The target is the regulatory protein RecX: MEPGRPRRRATRRQKELRSSSDPGPGAYDVGLRLLAIRPHSTAELRRKLARRGLAADDVQAALARLRERGYLDDAAYARALVRRRAESRGARAIGAELFAKGIGREVAGVALAGLDREAELEAAERLVRRFGRGLAGNELLQSVGPKLLRRGFAPHLVREACRRATASQP

The starting antibody Fv, numbered sequentially along each chain, is: VH: EVQLVQSGAEVKKPGASVKVSCKASGYDFERFFVHWVRQAPGQGLEWIGGILPLLDKIVYRRKFQGRVTMTADTSTSTVYMELSSLRSEDTAVYYCAREGYGQGLVVWGQGTLVTVSS VL: DVQVTQSPSSLSASVGDRVTITCRSSQSAKDYDGINLLSWYLHKPGKAPQLLIYEASIRFSGVPDRFSGSGSGTDFTLTISSLQPEDFATYYCMQQHGNPLTFGQGTKVEIK

The predicted pose of the binder on its target:
């Protein structure tokens, strides 16, 4: 088997954004293709481009251009993530996920500030009723509390959600 | 930076006890389970138990009930595991590991070798 | 008690190979929200284990794209799409929904 294809070796199907005479897709074109599939954070996209062996300077220039063109937007990414998680996760877990995606402290803080505190408590209470069916009082807290803490709800919200669920039982 | 730092290696005789410490830093100590997991030579990972300090919730693997005691000291952010009535098959590397937010065991201590030999 | 079984127990592969490891739990790893509480770990001699995948399919922070997880309920798969020299290790799955927390017996991946 010959070592690889020629430098213009991508299949036509794979490389709609690339001419057949180019040595391979540049960092901007690869980044644009990845963003067309789904949103990425800047840090996530940087890692993917670097793993493809693209030079650090080319990756930096591509990320800057993608951001300038509006294809890459960490604030929008963070807000969407918060919305997707809010029904089943507390602010601490969502914040941890944002930081894992490389979202900076300021951007994450703004996105999390949009999370309504009463809605967070209502989400916790719905989960307590789901996880703790038939339980009340301390037994409910001991059984369900760890599960809500794992989902990133603050301890005071966990206690209050359990209290509310106990009070509303028939 | 979240870290778990364990106490040093121990050599014990059969029938003795060992107490391994796990000092946590960089996070809200009380709100996460810390688990103990061991690996004996040539064997896989084996969960021993876990402690959630905030709720004083402790869970032991049934195999170890009666021989293991886990405690937490909030003032020093340290979790302890004490294993009594040691046998040669308790020779293993013992790890502490902290849960994430539903992510399994995200942070691990460096491990503590406990050798039980006559 | 929940039993967790991995297959194979060991395998030999070359750099660049696709590696597939399976994990079967005797009870469902799904919680009430349908979330699979199953995670995958890499463990090298002399080092602490490292988390790779959680919730069956989500890569932990910093884990390379070549690692992917799939499956649901009782049957799960870890795939390494192109094995690298640093991937020699023993791999473990762990379920966290059933009581107690349970590791599989491990899968040792060796280079040919």
């Amino acid at each position: 088997m010959e070592p690889g294809r020629p430098r213009r070796r991508a299949t036509r199907r794979q490389k709609e954004l690339r001419s057949s005479s180019d040595p391979g897709p540049g960092a901007y074109d690869v980044g644009l293709r990845l963003l067309a599939i789904r949103p990425h954070s800047t840090a996530e996209l940087r890692r993917k481009l670097a793993r493809r062996g693209l030079a650090a300077d080319d990756v930096q220039a591509a990320l800057a251009r993608l951001r300038e063109r509006g294809y890459l937007d960490d604030a929008a990414y963070a807000r969407a993530l918060v919305r997707r998680r809010a029904e089943s996760r507390g602010a601490r877990a969502i914040g941890a996920e944002l930081f894992a995606k490389g979202i900076g402290r300021e951007v994450a803080g703004v996105a999390l500030a949009g999370l309504d505190r009463e809605a967070e408590l209502e989400a916790a209470e719905r989960l307590v009723r789901r996880f703790g069916r038939g339980l009340a009082g301390n037994e409910l807290l001991q059984s369900v509390g760890p599960k809500l803490l794992r989902r990133g709800f603050a301890p005071h919200l966990v206690r209050e959600a359990c209290r509310r669920a106990t009070a509303s039982q028939p | 930076e979240v870290q778990l730092v364990q106490s040093g290696a121990e050599v014990k005789k059969p029938g003795a006890s060992v107490k391994v410490s796990c000092k946590a830093s960089g996070y809200d100590f009380e709100r996460f389970f810390v688990h103990w997991v061991r690996q004996a030579p040539g064997q896989g990972l084996e969960w021993i138990g876990g402690i959630l300090p905030l709720l004083d919730k402790i869970v032991y693997r049934r195999k170890f009930q009666g021989r293991v005691t886990m405690t937490a000291d909030t003032s020093t952010s340290t979790v302890y595991m004490e294993l009594s009535s040691l046998r040669s098959e308790d020779t293993a590397v013992y790890y502490c590991a902290r849960e994430g937010y539903g992510q399994g065991l995200v942070v691990w201590g460096q491990g503590t070798l406990v050798t039980v030999s006559s | 008690d929940v039993q967790v079984t991995q297959s194979p127990s060991s395998l030999s592969a070359s750099v660049g190979d696709r590696v597939t490891i399976t994990c079967r739990s005797s009870q469902s790893a799904k919680d009430y929200d349908g979330i699979n509480l199953l995670s995958w770990y890499l463990h090298k001699p002399g080092k602490a284990p490292q988390l790779l995948i959680y919730e069956a399919s989500i890569r932990f922070s910093g884990v390379p794209d070549r690692f992917s997880g799939s499956g649901s309920g009782t049957d799960f798969t870890l795939t390494i799409s192109s094995l690298q020299p640093e991937d020699f290790a023993t791999y473990y799955c762990m379920q966290q929904h059933g009581n107690p927390l349970t590791f599989g017996q491990g899968t040792k991946v060796e280079i040919k």

Every structure and binding outcome described here is a computational prediction, not a measurement.

## Design 1

VH F33, in CDR-H1, rests against P146 and R150 on a RecX helix. Does VH F33→W raise binding?

Prediction: It doesn't; computed binding falls, and the starting design remains the template, the best design so far. The variant cannot be placed reliably on RecX. The larger indole ring may not fit the space that phenylalanine fills.

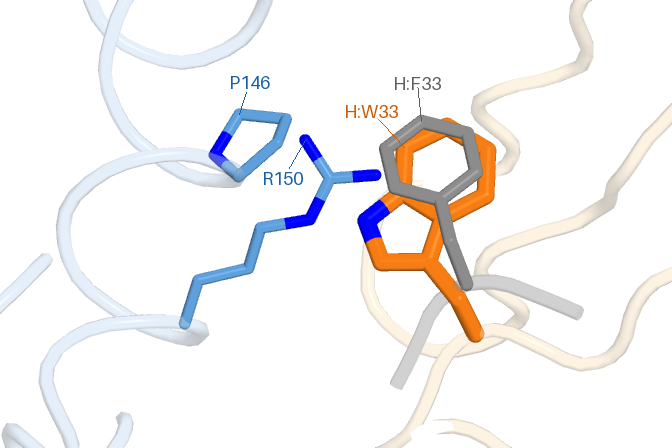
VH F33→W is shown beside RecX P146 and R150, with the old side chain gray, the new one orange and target residues blue. Dashes in these pictures mark polar contacts in a single prediction; the text goes by what most predictions agree on, which may be fewer bonds.

## Design 2

VH K57, in CDR-H2, only grazes RecX Q142 and P146. Does VH K57→T retain, exceed or fall short of the template's binding?

Prediction: It is expected to fall far short, and lysine stays. No dependable bound structure emerges. Threonine may be too short to reach the helix, although such light contacts do not explain so large a loss.

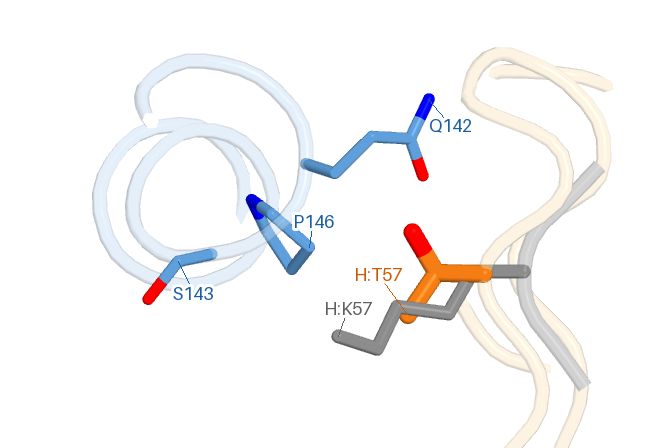
VH K57→T is shown with RecX Q142, S143 and P146.

## Design 3

VL Y32, in CDR-L1, lies against the helical RecX residues R130 and F131. Is VL Y32→L worth making?

Prediction: Probably, yes. A gain in binding is predicted, and this design becomes the template. Leucine keeps the contact with RecX F131 and gives up the one with R130. A compact hydrophobic side chain may sit against that phenyl ring more comfortably than tyrosine does.

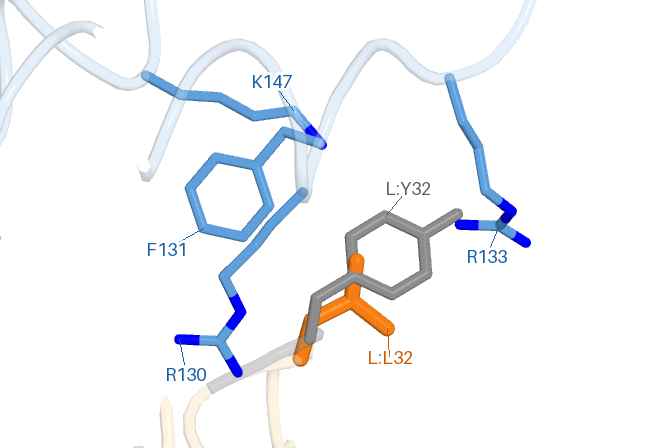
VL Y32→L is shown among RecX R130, F131, R133 and K147.

## Design 4

VL N99, in CDR-L3, makes no lasting contact with RecX. Does the VL N99→D variant bind better or worse than the template?

Prediction: Neither; modelled binding is about the same, so the template is unchanged. Aspartate also finds no regular partner, which probably explains why the added charge matters little. Elsewhere, VH L55 gains a contact with RecX L149, without evident benefit.

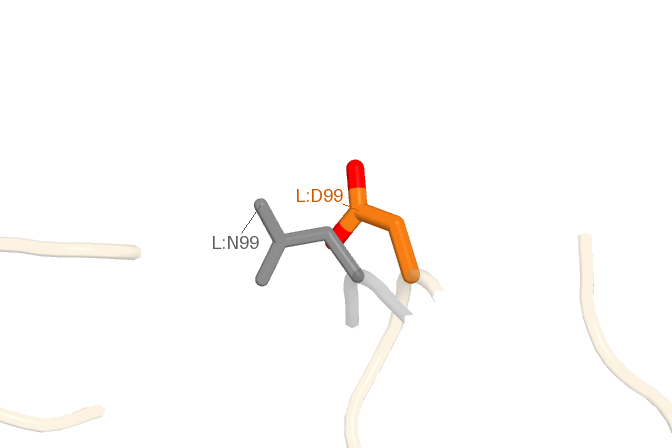
VL N99→D is shown with no RecX residue near enough to draw.

## Design 5

VL D33, in CDR-L1, forms salt bridges with RecX R130 and R151. Could VL D33→W boost affinity for the target?

Prediction: No, predicted affinity drops sharply, and the substitution is set aside. The variant has no well-defined position on RecX. Tryptophan cannot form salt bridges, so it likely deprives both arginines of a countercharge while crowding a polar site.

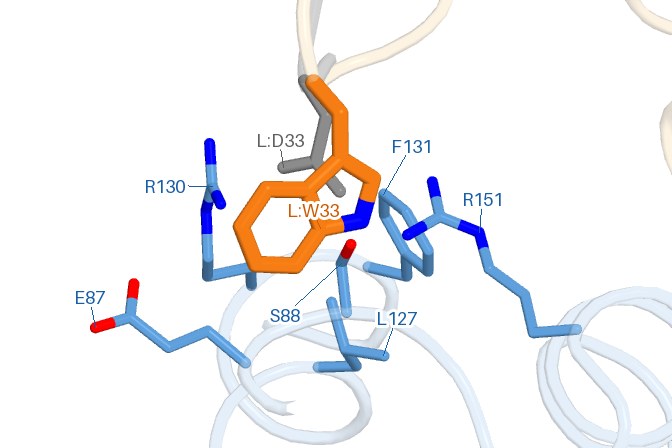
VL D33→W is laid onto the template's pose, near RecX R130, F131 and R151.

## Design 6

With VL D33→N instead, placing an amide at the position that pairs with RecX R130 and R151, would the antibody hold on more firmly?

Prediction: No, it is expected to hold less firmly, and aspartate stays. The antibody adopts a different pose, in which VL N33 merely brushes RecX R67, D73, D74, A75 and V107. Because asparagine is close to aspartate in size, the result suggests that the negative charge itself helps anchor this loop.

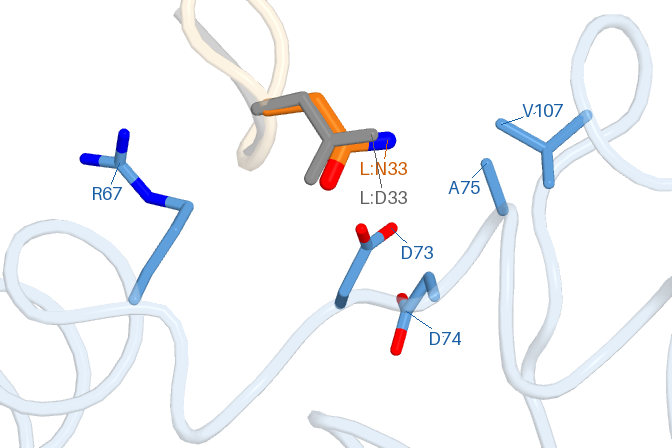
VL D33→N is shown near RecX R67, D73, D74, A75 and V107, with the template laid onto the variant's pose.

## Design 7

VL L32 leans on RecX F131, while its neighbour VL D33 pairs with RecX R130 and R151. Does VL L32→W + VL D33→E raise binding?

Prediction: It doesn't; the pair lowers computed binding and is not kept. Tryptophan spreads over RecX L127, R130 and F131, while glutamate hydrogen-bonds to RecX S88 and forms salt bridges with R89 and R151. The pose shifts, however: VH E99 and VH Y101 stop packing against RecX R150, and VL E55 loses its salt bridge to RecX R89. The larger side chains may gain local contacts at the expense of the wider fit, though neither can be blamed individually.

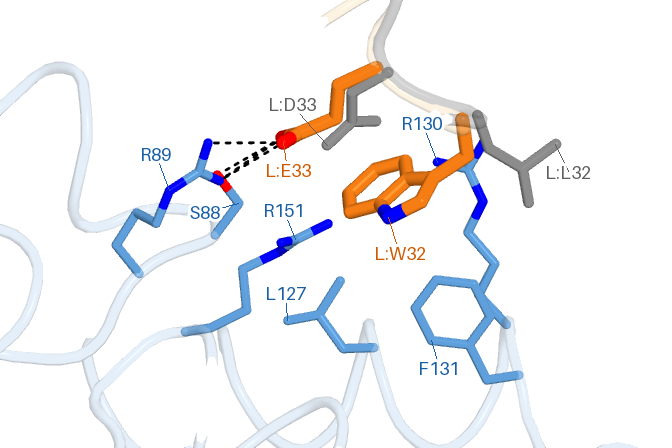
VL L32→W + VL D33→E is shown with RecX S88, R89, L127, R130, F131 and R151, with the template laid onto the variant's pose.

## Design 8

VH E99, in CDR-H3, lies alongside RecX R150 and forms a salt bridge with it. Does VH E99→D retain, exceed or fall short of the template's binding?

Prediction: Its modelled binding falls far short, so glutamate stays. No trustworthy pose is found. Aspartate keeps the charge but is one methylene shorter, which suggests that the carboxylate needs glutamate's reach to meet the arginine.

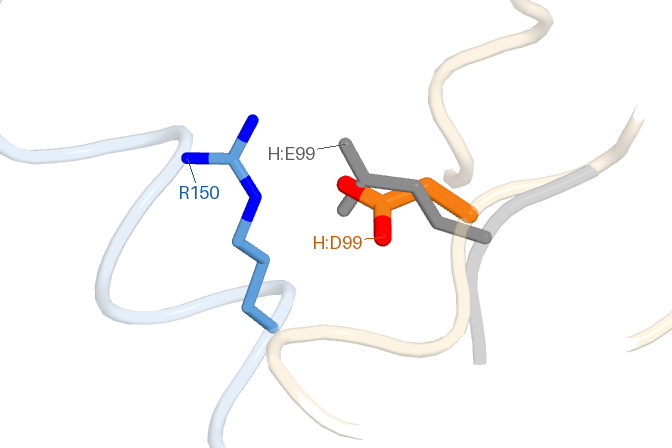
VH E99→D is laid onto the template's pose beside RecX R150.

## Design 9

VH E99→Y puts an aromatic ring in place of the same partner of RecX R150. Is it worth making?

Prediction: Probably not; binding is predicted to fall steeply, and the template stands. Again, the bound arrangement is uncertain. Tyrosine can stack against arginine, but it is bulky and uncharged. Together with Design 8, this implies that the site needs both the charge and the length of glutamate.

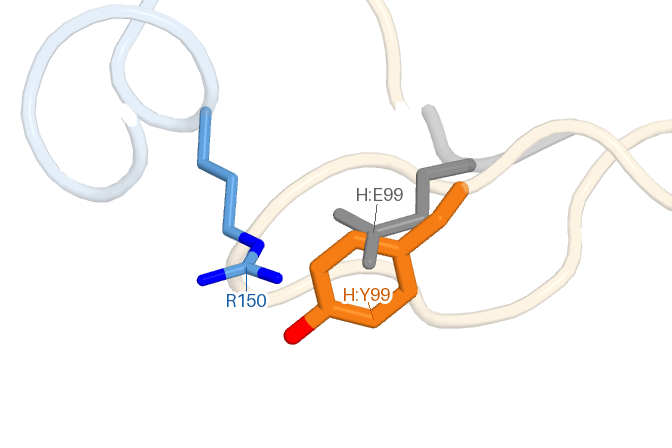
VH E99→Y is overlaid on the template's pose, with RecX R150 drawn.

## Design 10

In CDR-H3, VH G100 has no consistent target contact, whereas VH Y101 nestles among RecX R92, A93, A96, R150 and G152. Does VH G100→A + VH Y101→D bind better or worse than the template?

Prediction: Worse; computed binding drops, and neither substitution is carried forward. Alanine finds no steady partner. Aspartate forms a salt bridge with RecX R92 and still touches A93, but no longer reaches A96, R150 or G152. VH K57 also loses a hydrogen bond that it makes in the template to the backbone of RecX Q142. The new charge pair may not repay the loss of the ring's broad packing, although alanine could also strain the loop.

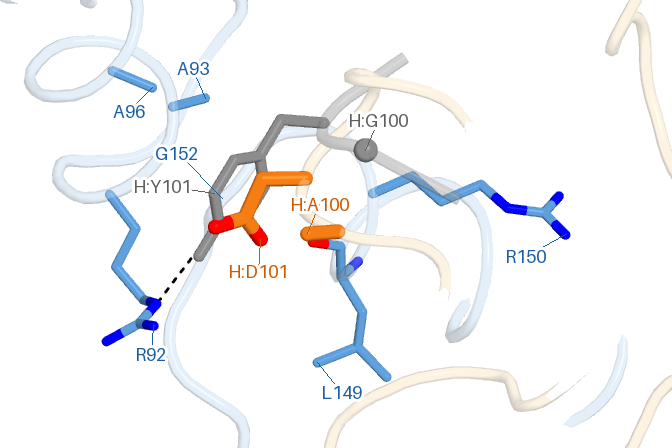
VH G100→A + VH Y101→D is shown with RecX R92, A93, A96, L149, R150 and G152.

## Design 11

VH F33 sets its ring against RecX P146 and R150. Could VH F33→P boost affinity?

Prediction: No, a large reduction is expected, and phenylalanine stays. The variant yields no convincing complex. Proline removes the aromatic surface and may distort the backbone. Since tryptophan also fares worse, the site seems to prefer a ring of phenylalanine's size.

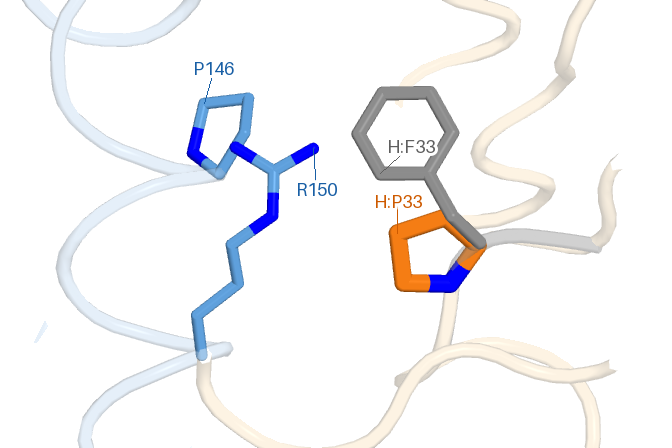
VH F33→P is laid onto the template's pose next to RecX P146 and R150.

## Design 12

VH G102, in CDR-H3, shares a backbone-to-backbone hydrogen bond with RecX R150. With VH G102→D, would the antibody hold the target more firmly?

Prediction: Yes, a firmer hold is predicted, and this design becomes the template, retaining VL Y32→L. Aspartate preserves the backbone bond and adds salt bridges to RecX K147 and R151. VL D31 also gains a salt bridge to RecX K147, while VH E99 loses its packing against RecX R150 but keeps the charge pairing. The gain likely comes from placing a carboxylate within this cluster of positive side chains.

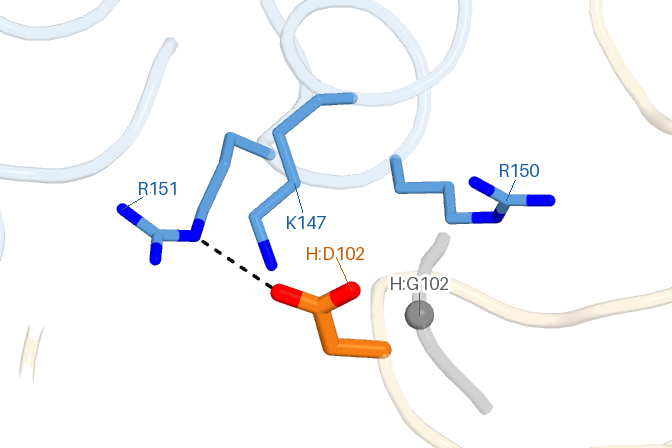
VH G102→D is shown with RecX K147, R150 and R151.

## Design 13

VL L32 sits against the ring of RecX F131. Does VL L32→S raise binding?

Prediction: It doesn't; it greatly lowers modelled binding, and leucine stays. Small, polar serine hardly reaches RecX F131. With leucine also outranking tyrosine, this position appears to need hydrophobic contact from a side chain of moderate size.

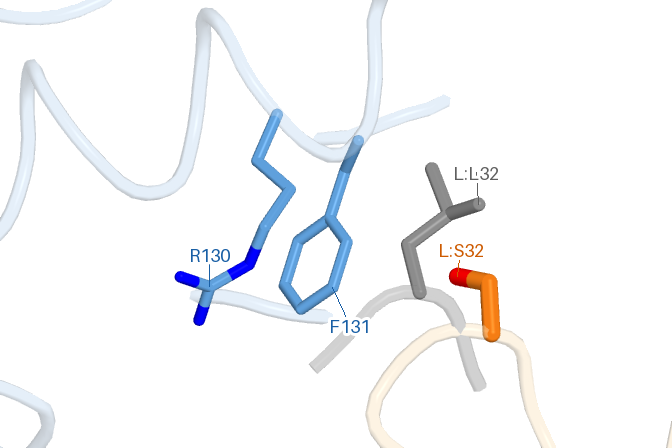
VL L32→S is shown beside RecX R130 and F131.

## Design 14

VH Y101 contacts RecX R92, A93, A96, R150 and G152. VH D102 pairs with RecX K147 and R151 and bonds to the backbone of R150. Does VH Y101→F + VH D102→S retain, exceed or fall short of the template's binding?

Prediction: It is computed to fall far short, and the template is kept. Its pose is too uncertain to assign contacts. Losing the aspartate's salt bridges is a plausible cause, but the tyrosine hydroxyl disappears too, and the effects cannot be separated.

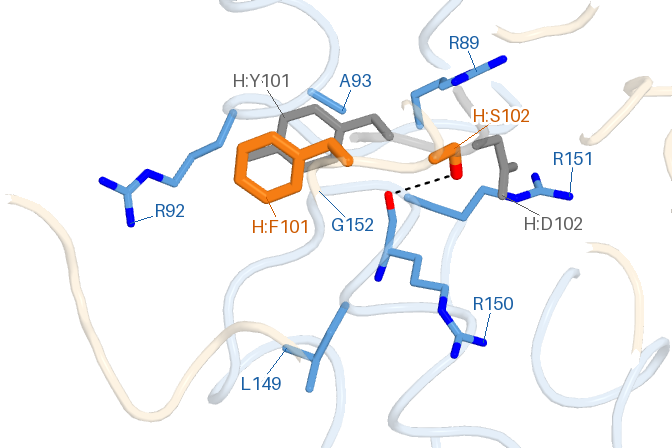
VH Y101→F + VH D102→S is shown with RecX R89, R92, A93, L149, R150, R151 and G152.

## Design 15

In the current template, VH K57 hydrogen-bonds to the backbone of RecX Q142 and rests on P146. Is VH K57→I worth making?

Prediction: Probably not; a large loss of binding is predicted, so lysine stays. No reliable placement emerges. Isoleucine's side chain cannot donate a hydrogen bond. Both it and threonine are short, branched and uncharged, so lysine's long reach and terminal amine may be what counts.

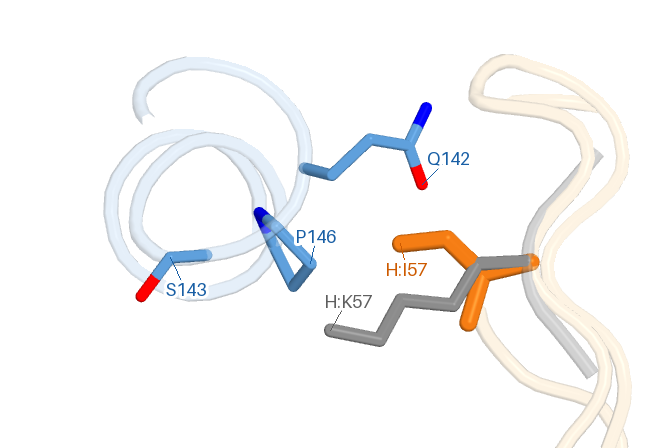
VH K57→I is laid onto the template's pose near RecX Q142, S143 and P146.

## Design 16

VH R31, in CDR-H1, touches RecX R92 and P155 and hydrogen-bonds to the backbone of F153, with its positive charge close to that of R92. VL N99 has no stable contact. Does VH R31→T + VL N99→D bind better or worse than the template?

Prediction: Much better; computed binding improves greatly, and both substitutions enter the template. Threonine settles against RecX L149 and P155, while the aspartate only skims RecX R150. Since VL N99→D alone makes little difference in Design 4, VH R31→T probably supplies most of the gain, although that comparison uses an earlier template. Threonine likely relieves repulsion from RecX R92 while fitting the adjacent nonpolar patch.

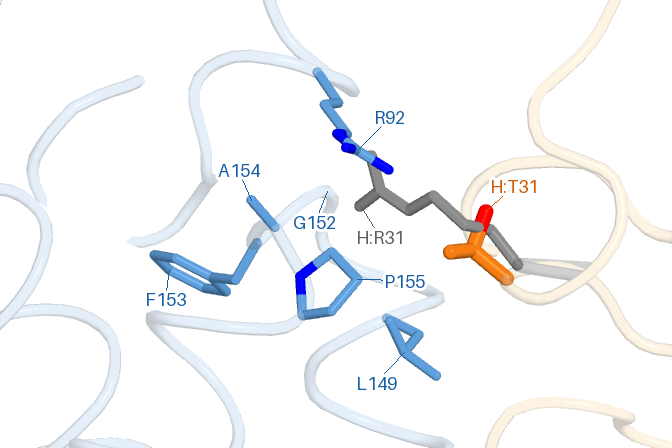
VH R31→T is shown with RecX R92, L149, G152, F153, A154 and P155.

## Design 17

VH L54, in CDR-H2, also covers RecX L149 and P155. Could VH L54→G boost affinity?

Prediction: No, affinity is expected to decline, and leucine stays. Glycine makes a backbone hydrogen bond to RecX R159, and VH L55 picks up contact with RecX L149. These apparently do not make up for the missing hydrophobic side chain.

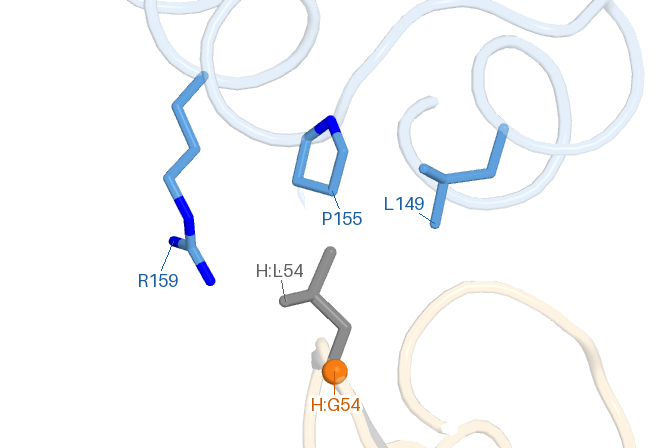
VH L54→G is shown with RecX L149, P155 and R159.

## The final design

Design 16 is the best overall, with predicted binding far above that of the start. It carries VH R31→T + VH G102→D + VL Y32→L + VL N99→D.

Its sequence is: VH: EVQLVQSGAEVKKPGASVKVSCKASGYDFETFFVHWVRQAPGQGLEWIGGILPLLDKIVYRRKFQGRVTMTADTSTSTVYMELSSLRSEDTAVYYCAREGYDQGLVVWGQGTLVTVSS VL: DVQVTQSPSSLSASVGDRVTITCRSSQSAKDLDGINLLSWYLHKPGKAPQLLIYEASIRFSGVPDRFSGSGSGTDFTLTISSLQPEDFATYYCMQQHGDPLTFGQGTKVEIK

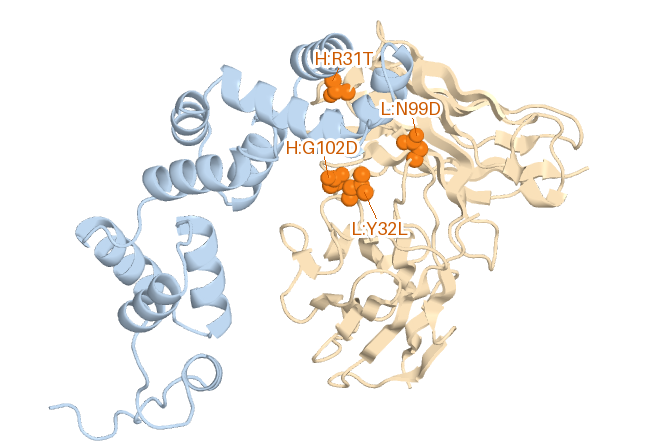
The whole final complex is shown with RecX pale blue, the antibody pale orange and the side chains that differ from the start as orange spheres.

## What RecX wants from a binder

The predictions favor well-placed acidic side chains against this basic surface: glutamate at VH 99 for RecX R150, aspartate at VH 102 for RecX R89, K147 and R151, and aspartate at VL 33 for RecX R130 and R151. VH D28, VL D31, VL E55 and the framework residue VL D65 add modelled salt bridges, though no substitution tests them.

Around these charges, the predictions favor closely fitted packing: phenylalanine at VH 33 against RecX P146 and R150, leucine at VL 32 against RecX F131, and leucine at VH 54 with threonine at VH 31 over RecX L149 and P155. VH L52 and VH L55, both untested, extend that packing. VH Y101 looks worth keeping, although it is only varied in pairs, and VH 57 does best as a lysine that can reach the backbone of RecX Q142.

The predictions argue against a positive charge beside RecX R92, neutralizing VL D33, shortening or neutralizing VH E99, replacing VH K57 with a short branched residue, enlarging VH F33, or trimming away the hydrophobic contacts.